Tuning a nanobody against a molybdopterin synthase sulfur carrier subunit

The target, a cyanobacterial molybdopterin synthase sulfur carrier subunit: MPQDRITVTIALFAIYRDAFGVERLEREFPPQTPVKAVLEQLIAERPELAPWRELTDLGIGDGFVPPDTHLRDGDEVVLIPPVSGGSPQPQ

The starting nanobody: QVQLVESGGGLVQPRGSLRLSCAASGFTFSKYRMSWYRQAPGKEREMVSTITAGGAATNYSDSVKGRFTISRDNAKNTVYLHMNSLKPEDTAVYYCNAISPTRNPWGQGTQVTVSS

Structure prediction before any mutation:
């Protein structure tokens, strides 16, 4: 049977953890989905996160990856926003 | 062997300029967010500036916004802090910091002194 969906785990820190109220989420995506789509889905769910979009590093494994990196089933995606003390500010 | 080595600190007059460099080795530089922190005597270490791993976005503390510029050169494994319009309040030890999902190494720091 061909796989139509992949499942990833999303590790949430700082402003992302606060916005969703949990440290981890599971989400499904089509195969070949770029990792940036994870962040865009969460921003669509919580639009107040949009100011952090460009400042968030996306991690898989031991490093941050280019936004166009394709997800694989079972990946853990880490969203790391900047430290506090600057802009932008959430609304 | 992971290493971050800052350089370019020194004594400078108010309204002067200085460029700090941080040379990185022992890890894949492009996989890390890079930051500058500073610590003045008797104060807590504070974030000065950060740049995303890909270099696409930067962030600054309010106290340095408009005066300092962070940049990175992934081919040279180096992050820079260009400091303009320096004030006595900028006097501190400046630290280079790198972070990935799994690691958070620090440099040993470089002293910047802005004379009054």
């Amino acid at each position: 049977m061909p796989q139509d969906r992949i499942t990833v785990t999303i590790a949430l820190f700082a402003i992302y953890r606060d916005a969703f109220g949990v440290e981890r989420l599971e989400r499904e995506f089509p195969p070949q989905t770029p990792v940036k789509a994870v962040l865009e889905q969460l921003i669509a769910e919580r639009p107040e996160l949009a100011p952090w979009r460009e400042l968030t590093d996306l991690g898989i494994g031991d490093g941050f990856v280019p936004p166009d990196t394709h997800l694989r089933d079972g990946d853990e995606v880490v969203l790391i926003p900047p430290v506090s003390g600057g802009s932008p500010q959430p609304q | 062997q992971v290493q971050l080595v800052e350089s370019g600190g020194g004594l400078v007059q108010p309204r002067g300029s200085l460029r700090l460099s941080c040379a990185a080795s022992g890890f894949t530089f492009s996989k890390y967010r890079m930051s500058w922190y500073r610590q003045a005597p008797g104060k807590e270490r504070e974030m000065v500036s950060t740049i995303t791993a890909g270099g696409a976005a930067t962030n600054y503390s309010d106290s340095v916004k408009g005066r300092f510029t962070i940049s990175r050169d992934n081919a040279k494994n180096t992050v820079y802090l260009h400091m303009n319009s320096l004030k006595p309040e900028d006097t501190a030890v400046y630290y280079c910091n790198a972070i990935s999902p799994t690691r958070n190494p620090w440099g040993q720091g470089t002293q910047v002194t802005v004379s009054s």

The site runs from target E54 and L55, in a helix, through D57, in a strand, to a loop carrying D62, G63 and F64, with I80 and P82 alongside. At the start, binder K31 and R33 in CDR1 form salt bridges with target D62 and D57, respectively. CDR2 lies against target L55 and D57, and CDR3 against the loop. Residues are numbered sequentially along each chain, without an antibody numbering scheme. All structures and binding changes here are computed, reflecting how a model rates each variant's interface, and none is measured.

Is binding gained or reduced with K31H and A53K together? Prediction: sharply reduced. Binder K31 bridges to target D62, and A53, in CDR2, touches target F64 and hydrogen bonds to D57 through its backbone. The variant has no reliable pose. A lost charge at 31 or crowding at 53 could be responsible, and we cannot separate them.

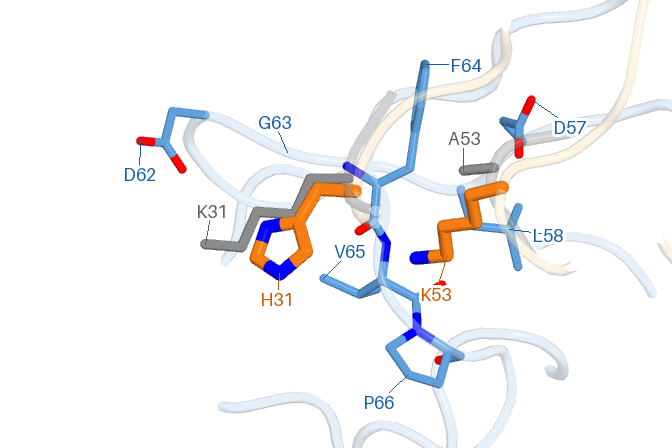
K31H and A53K laid onto the earlier pose near target D57, D62 and F64, with old side chains gray, new ones orange and target residues blue. Each close-up shows one of several predicted models, with close polar atoms joined by dashes; a bond that most other predictions lack is treated as absent in the text.

Do R33K and N59Q make this a weaker binder? Prediction: not weaker, just about equivalent. Binder K33 keeps the salt bridge to target D57 and the hydrogen bond to L55's backbone, but loses arginine's bond to I80's. In CDR2, Q59 reaches target P82 as well as L55. The changes may be harmless or may cancel, and the starting design remains the running best.

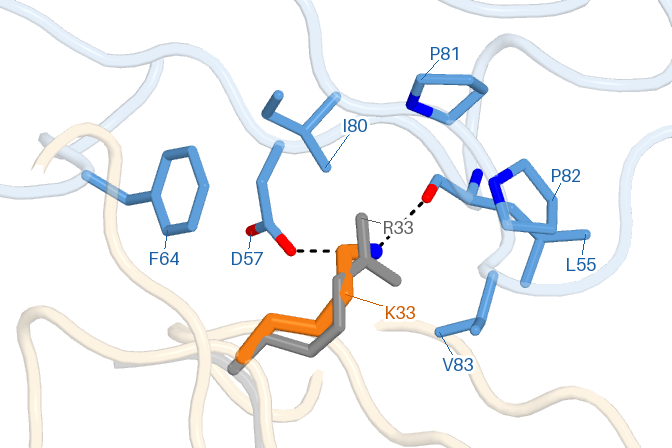
R33K beside target L55, D57 and I80.

Which direction does binding move with S100E? Prediction: steeply downward. Binder S100, in CDR3, only grazes target D62 and F64, and with glutamate the model cannot place the nanobody reliably. A larger, negative side chain beside D62 plausibly brings repulsion.

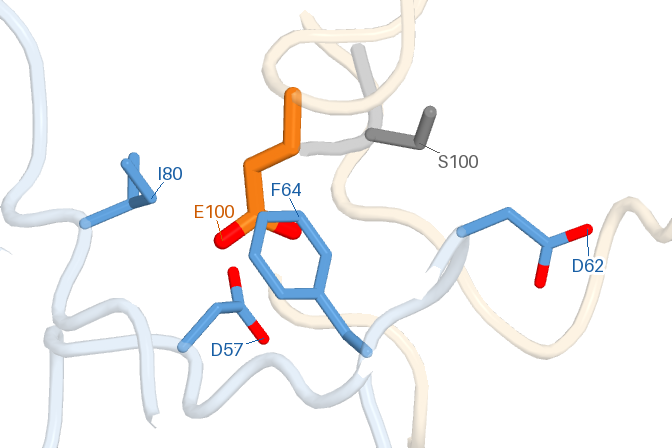
S100E laid onto the earlier pose near target D62 and F64.

If we introduce A57I, does binding go down? Prediction: yes, it drops a long way. Binder A57, in CDR2, rests against E54 and L55 of the target helix, and the variant finds no dependable pose. The likely reading is that a methyl group fits here and a branched side chain does not.

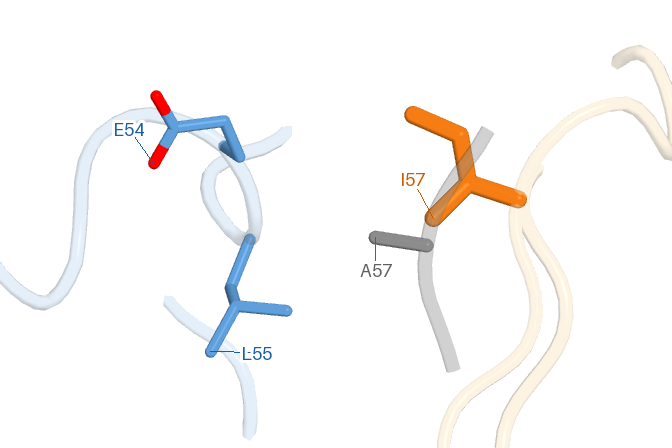
A57I beside target E54 and L55.

Does the G54H variant bind more tightly than the running best? Prediction: yes, more tightly. Binder G54, in CDR2, has no lasting contact. Histidine lies against target F64, V65 and P66 and hydrogen bonds to F64's backbone, so its flat, polar ring seems to supply both packing and a bonding partner. Elsewhere, binder I99 now meets target F64, and P101 meets G59. G54H is carried forward.

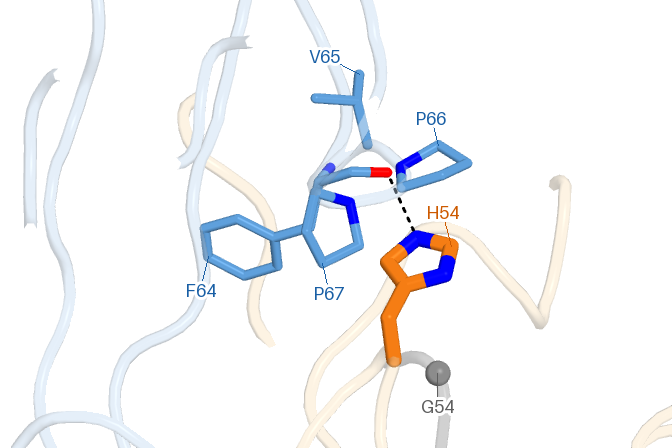
G54H beside target F64, V65 and P66.

Is binding gained or reduced with I99Y and T102S, both in CDR3? Prediction: neither; it is about unchanged. Binder Y99 extends from target F64 to I80 and Q89, bonding to Q89's backbone, while S102 adds a bond to D62's backbone. But the pose shifts, binder R33 trades its backbone partner L55 for P81, and P101 leaves target G59 and D62. Gains and losses may offset each other, and neither mutation is kept.

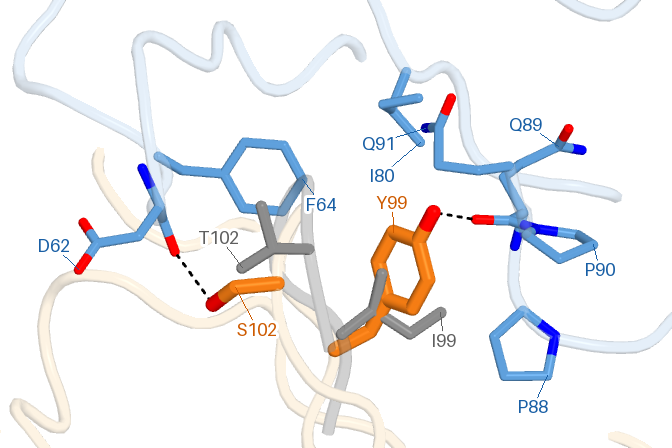
I99Y and T102S near target D62, F64, I80 and Q89.

Would T102Y make this a weaker binder? Prediction: yes, much weaker. Binder T102 touches target D62, and tyrosine adds G61. The nanobody shifts, however, and its R33 loses contact with target F64 and the bond to L55, despite new contacts with I80 and P81. The large ring probably fits only by displacing the rest of the interface.

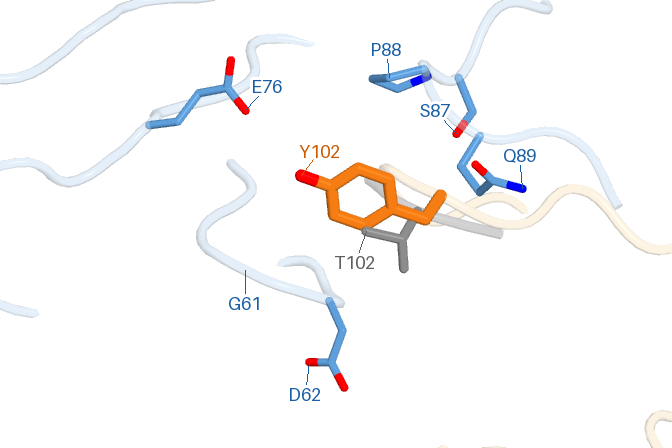
T102Y beside target G61 and D62.

Which way does binding move with I99Q? Prediction: upward. Binder I99 sits against target F64, whereas glutamine only brushes F64 and I80. Binder R33 gains a hydrogen bond to target P81's backbone, and framework residue M47 loses target G85. Glutamine may let its neighbours settle better, but its own contacts do not explain the gain. I99Q joins the running best.

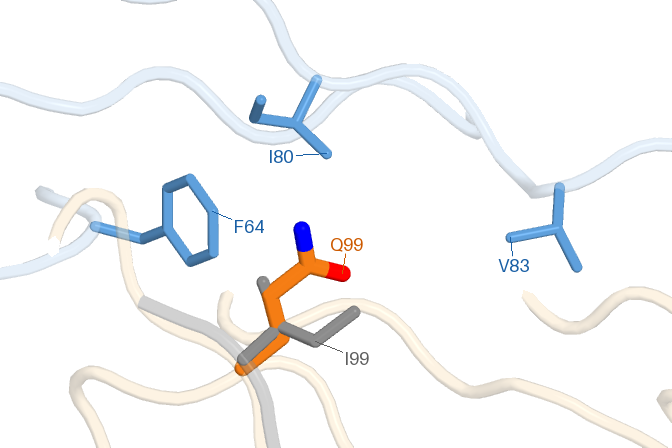
I99Q near target F64 and I80.

If we introduce H54I, does binding go down? Prediction: yes, it drops sharply. Binder I54 touches only target P67, giving up histidine's packing on F64, V65 and P66 and its backbone hydrogen bond. Isoleucine has neither a flat face nor a polar atom in its side chain, which suggests that bulk alone is not enough here.

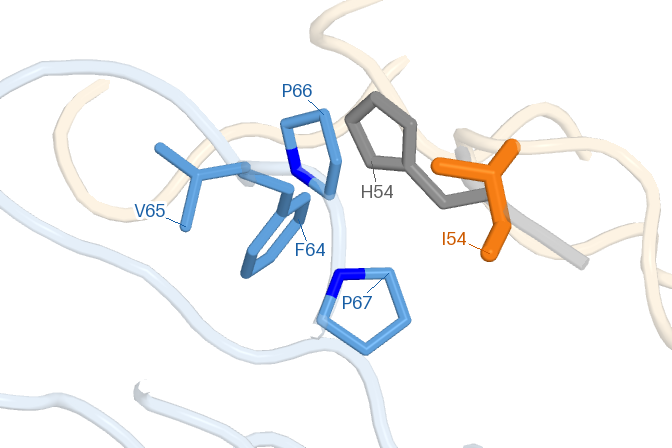
H54I near target F64, V65, P66 and P67.

Does the K31E variant bind more tightly than the running best? Prediction: no, about as tightly. Binder K31 has by now lost its salt bridge to target D62. Although the pose shifts, glutamate keeps the contact with target G63 and the backbone-to-backbone bond with F64, and binder T102 gains a bond to D62. Position 31 seems to work mainly through its backbone, and lysine stays.

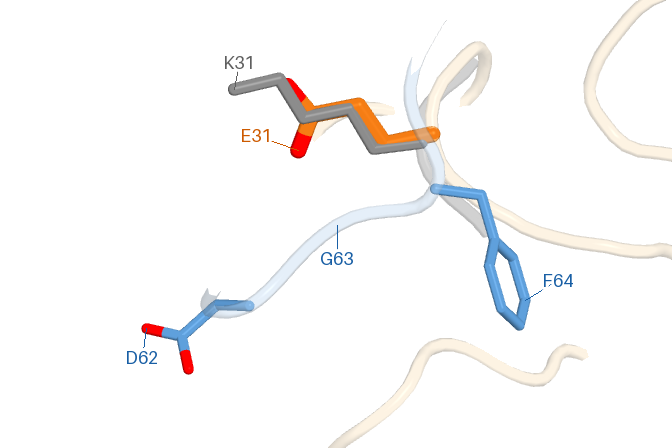
K31E beside target D62, G63 and F64.

Is binding gained or reduced with P101L? Prediction: greatly reduced. Binder P101, in CDR3, nestles against target G59, D62, G63 and F64. Leucine keeps these and adds V78 and I80, and binder K31 regains its salt bridge. Yet binder R33 and H54 lose their bonds to the backbones of target L55 and F64. Proline's compact, rigid ring may hold a spacing that extra hydrophobic contact cannot replace.

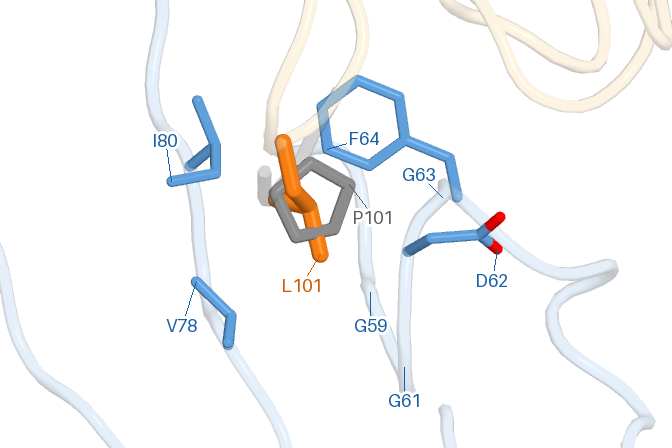
P101L among target G59, D62, F64, V78 and I80.

Might T58L weaken the binder? Prediction: yes, considerably. Binder T58, in CDR2, just skims target L55 and Q89, and leucine skims only L55. Binder R33 loses its bond to target L55, and P101 its contact with G59. Such light contacts at 58 hardly explain the loss; perhaps threonine supports the local backbone shape.

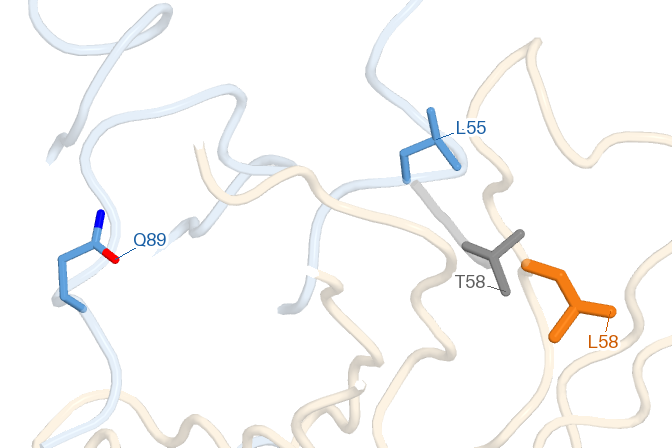
T58L near target L55 and Q89.

Which direction does binding move with A56G and N59M, both in CDR2? Prediction: upward. Binder position 56 makes no persistent contact before or after. N59 touches only target L55, while methionine spans L55, P82 and P88, a nonpolar patch suited to its flexible, greasy chain. Binder R33 gives up its bond to target P81. Glycine could also help by relaxing the loop, so the credit belongs to the pair, and both are carried forward.

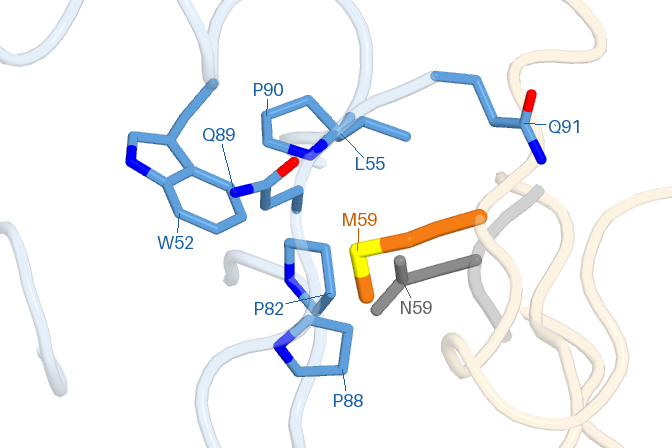
N59M beside target L55, P82 and P88.

If we introduce S100D, does binding go down? Prediction: yes, it falls steeply. Binder S100 now hydrogen bonds to target D62's backbone, and the variant has no trustworthy pose. Aspartate cannot donate that bond as a hydroxyl can. Since the longer glutamate also fares badly, negative charge beside D62 is the likely common cause.

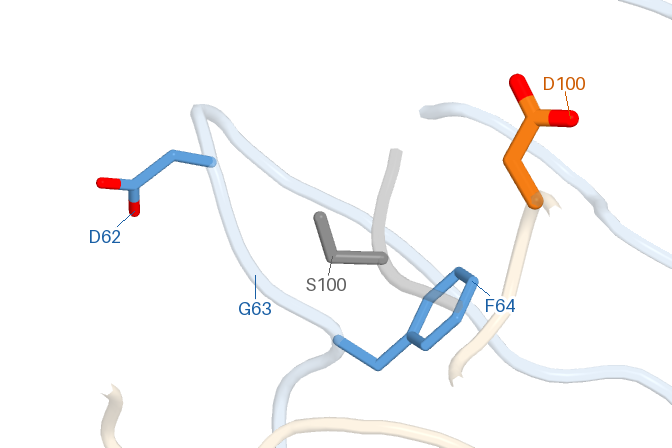
S100D laid onto the earlier pose near target D62, G63 and F64.

Does the variant with R33S and T52I bind more tightly than the running best? Prediction: no, far less tightly. Binder S33 scarcely reaches target D57 and F64, losing the salt bridge and the bonds to the L55 and I80 backbones. In CDR2, I52 touches target L55 and D57 just as threonine does. The missing arginine is the natural suspect, though neither mutation is tested alone.

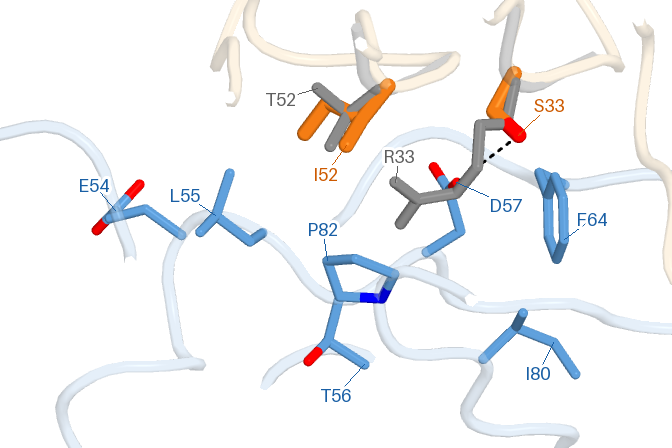
R33S and T52I near target L55, D57, F64 and I80.

Is binding gained or reduced with T50S and S100D? Prediction: heavily reduced. Binder T50, in CDR2, lightly touches target P82, and S100 bonds to D62's backbone; the variant yields no credible pose. S100D does this by itself, so we learn only that T50S does not rescue it.

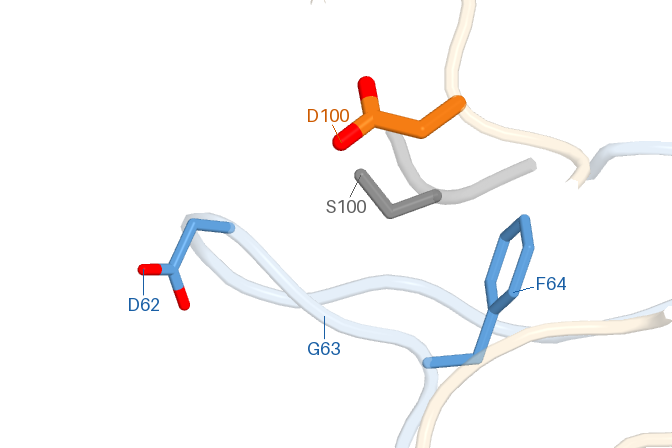
S100D laid onto the earlier pose beside target D62 and F64.

Does M59L make this a weaker binder? Prediction: not weaker, just about equivalent. Binder L59 covers the same target L55, P82 and P88, and R33 recovers its bond to P81's backbone. The patch appears to accept either hydrophobic side chain, and methionine stays.

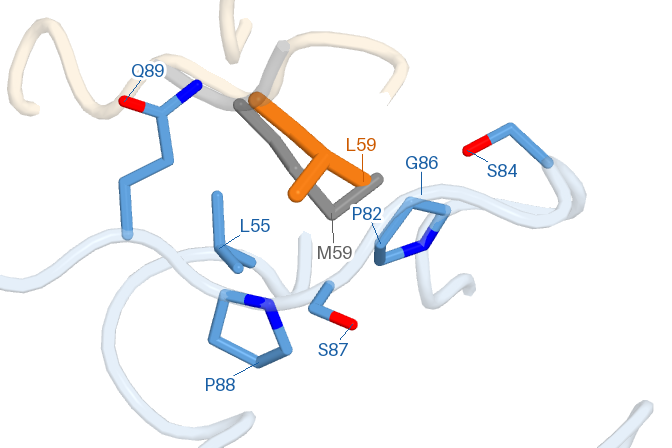
M59L beside target L55, P82 and P88.

Which way does binding move with A53L? Prediction: far downward. Binder L53 touches target D57 and F64, but alanine's backbone bond to D57 is gone. The pose shifts, pulling binder K31 away from target G63 and F64, and R33 away from F64. This position seems to have room only for something small, which also fits the earlier variant containing A53K.

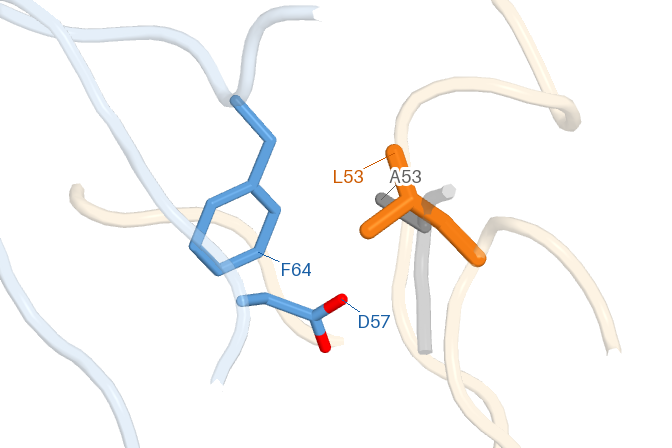
A53L beside target D57 and F64.

If we introduce H54R and T102S, does binding go down? Prediction: yes, it drops markedly. Binder R54 retains only target P66, losing V65 and both the packing and the hydrogen bond at F64, while S102 makes only faint contact with D62. Because H54I also does poorly and T102S is tolerated alongside I99Y, suspicion falls on the lost histidine, though this pair cannot prove it.

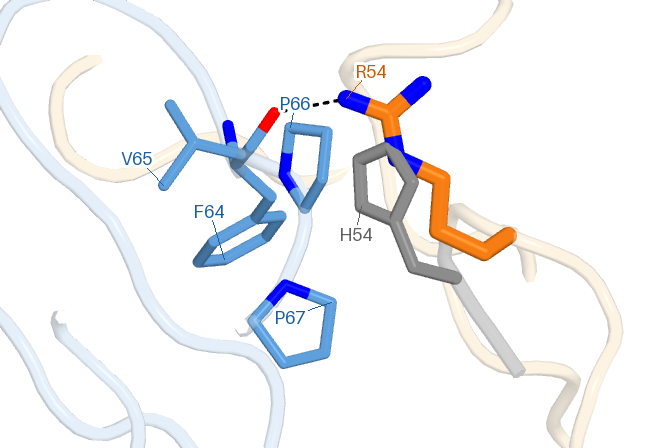
H54R near target F64, V65 and P66.

The best design overall carries G54H, A56G, N59M and I99Q. It is predicted to bind far better than the start, with a confidently modelled interface.

Its sequence: QVQLVESGGGLVQPRGSLRLSCAASGFTFSKYRMSWYRQAPGKEREMVSTITAHGGATMYSDSVKGRFTISRDNAKNTVYLHMNSLKPEDTAVYYCNAQSPTRNPWGQGTQVTVSS

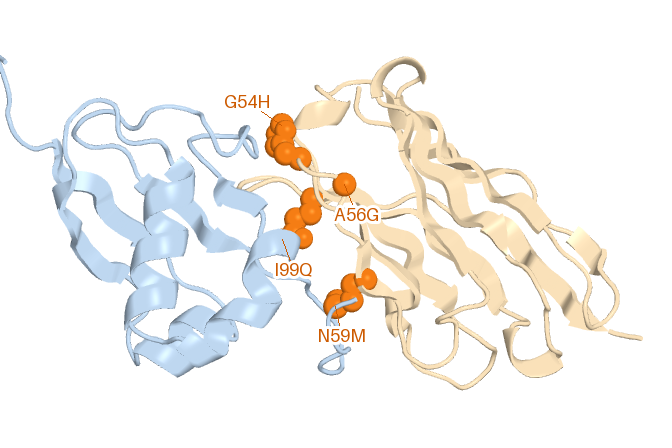
The final complex, with the target pale blue, the binder pale orange and the side chains that differ from the start as orange spheres.

What, then, does this target want? The predictions favor a long, positive side chain at binder 33, pairing with target D57 and bonding to nearby backbone; arginine does this, and lysine may substitute. They favor histidine at binder 54 against target F64, V65 and P66, and appear to suit methionine or leucine at 59 over target L55, P82 and P88, here alongside G56. Glutamine is preferred to isoleucine at binder 99, for reasons that remain unclear.

Around these, the predictions favor compact binder residues: alanine at 53 and 57, threonine at 58, serine at 100, proline at 101 and a small side chain at 102. Position 31 tolerates either charge while its backbone bonds to target F64. Avoid acidic residues at binder 100, beside target D62, and avoid bulk that adds contacts at the cost of the hydrogen bonds to target L55, D57 and F64.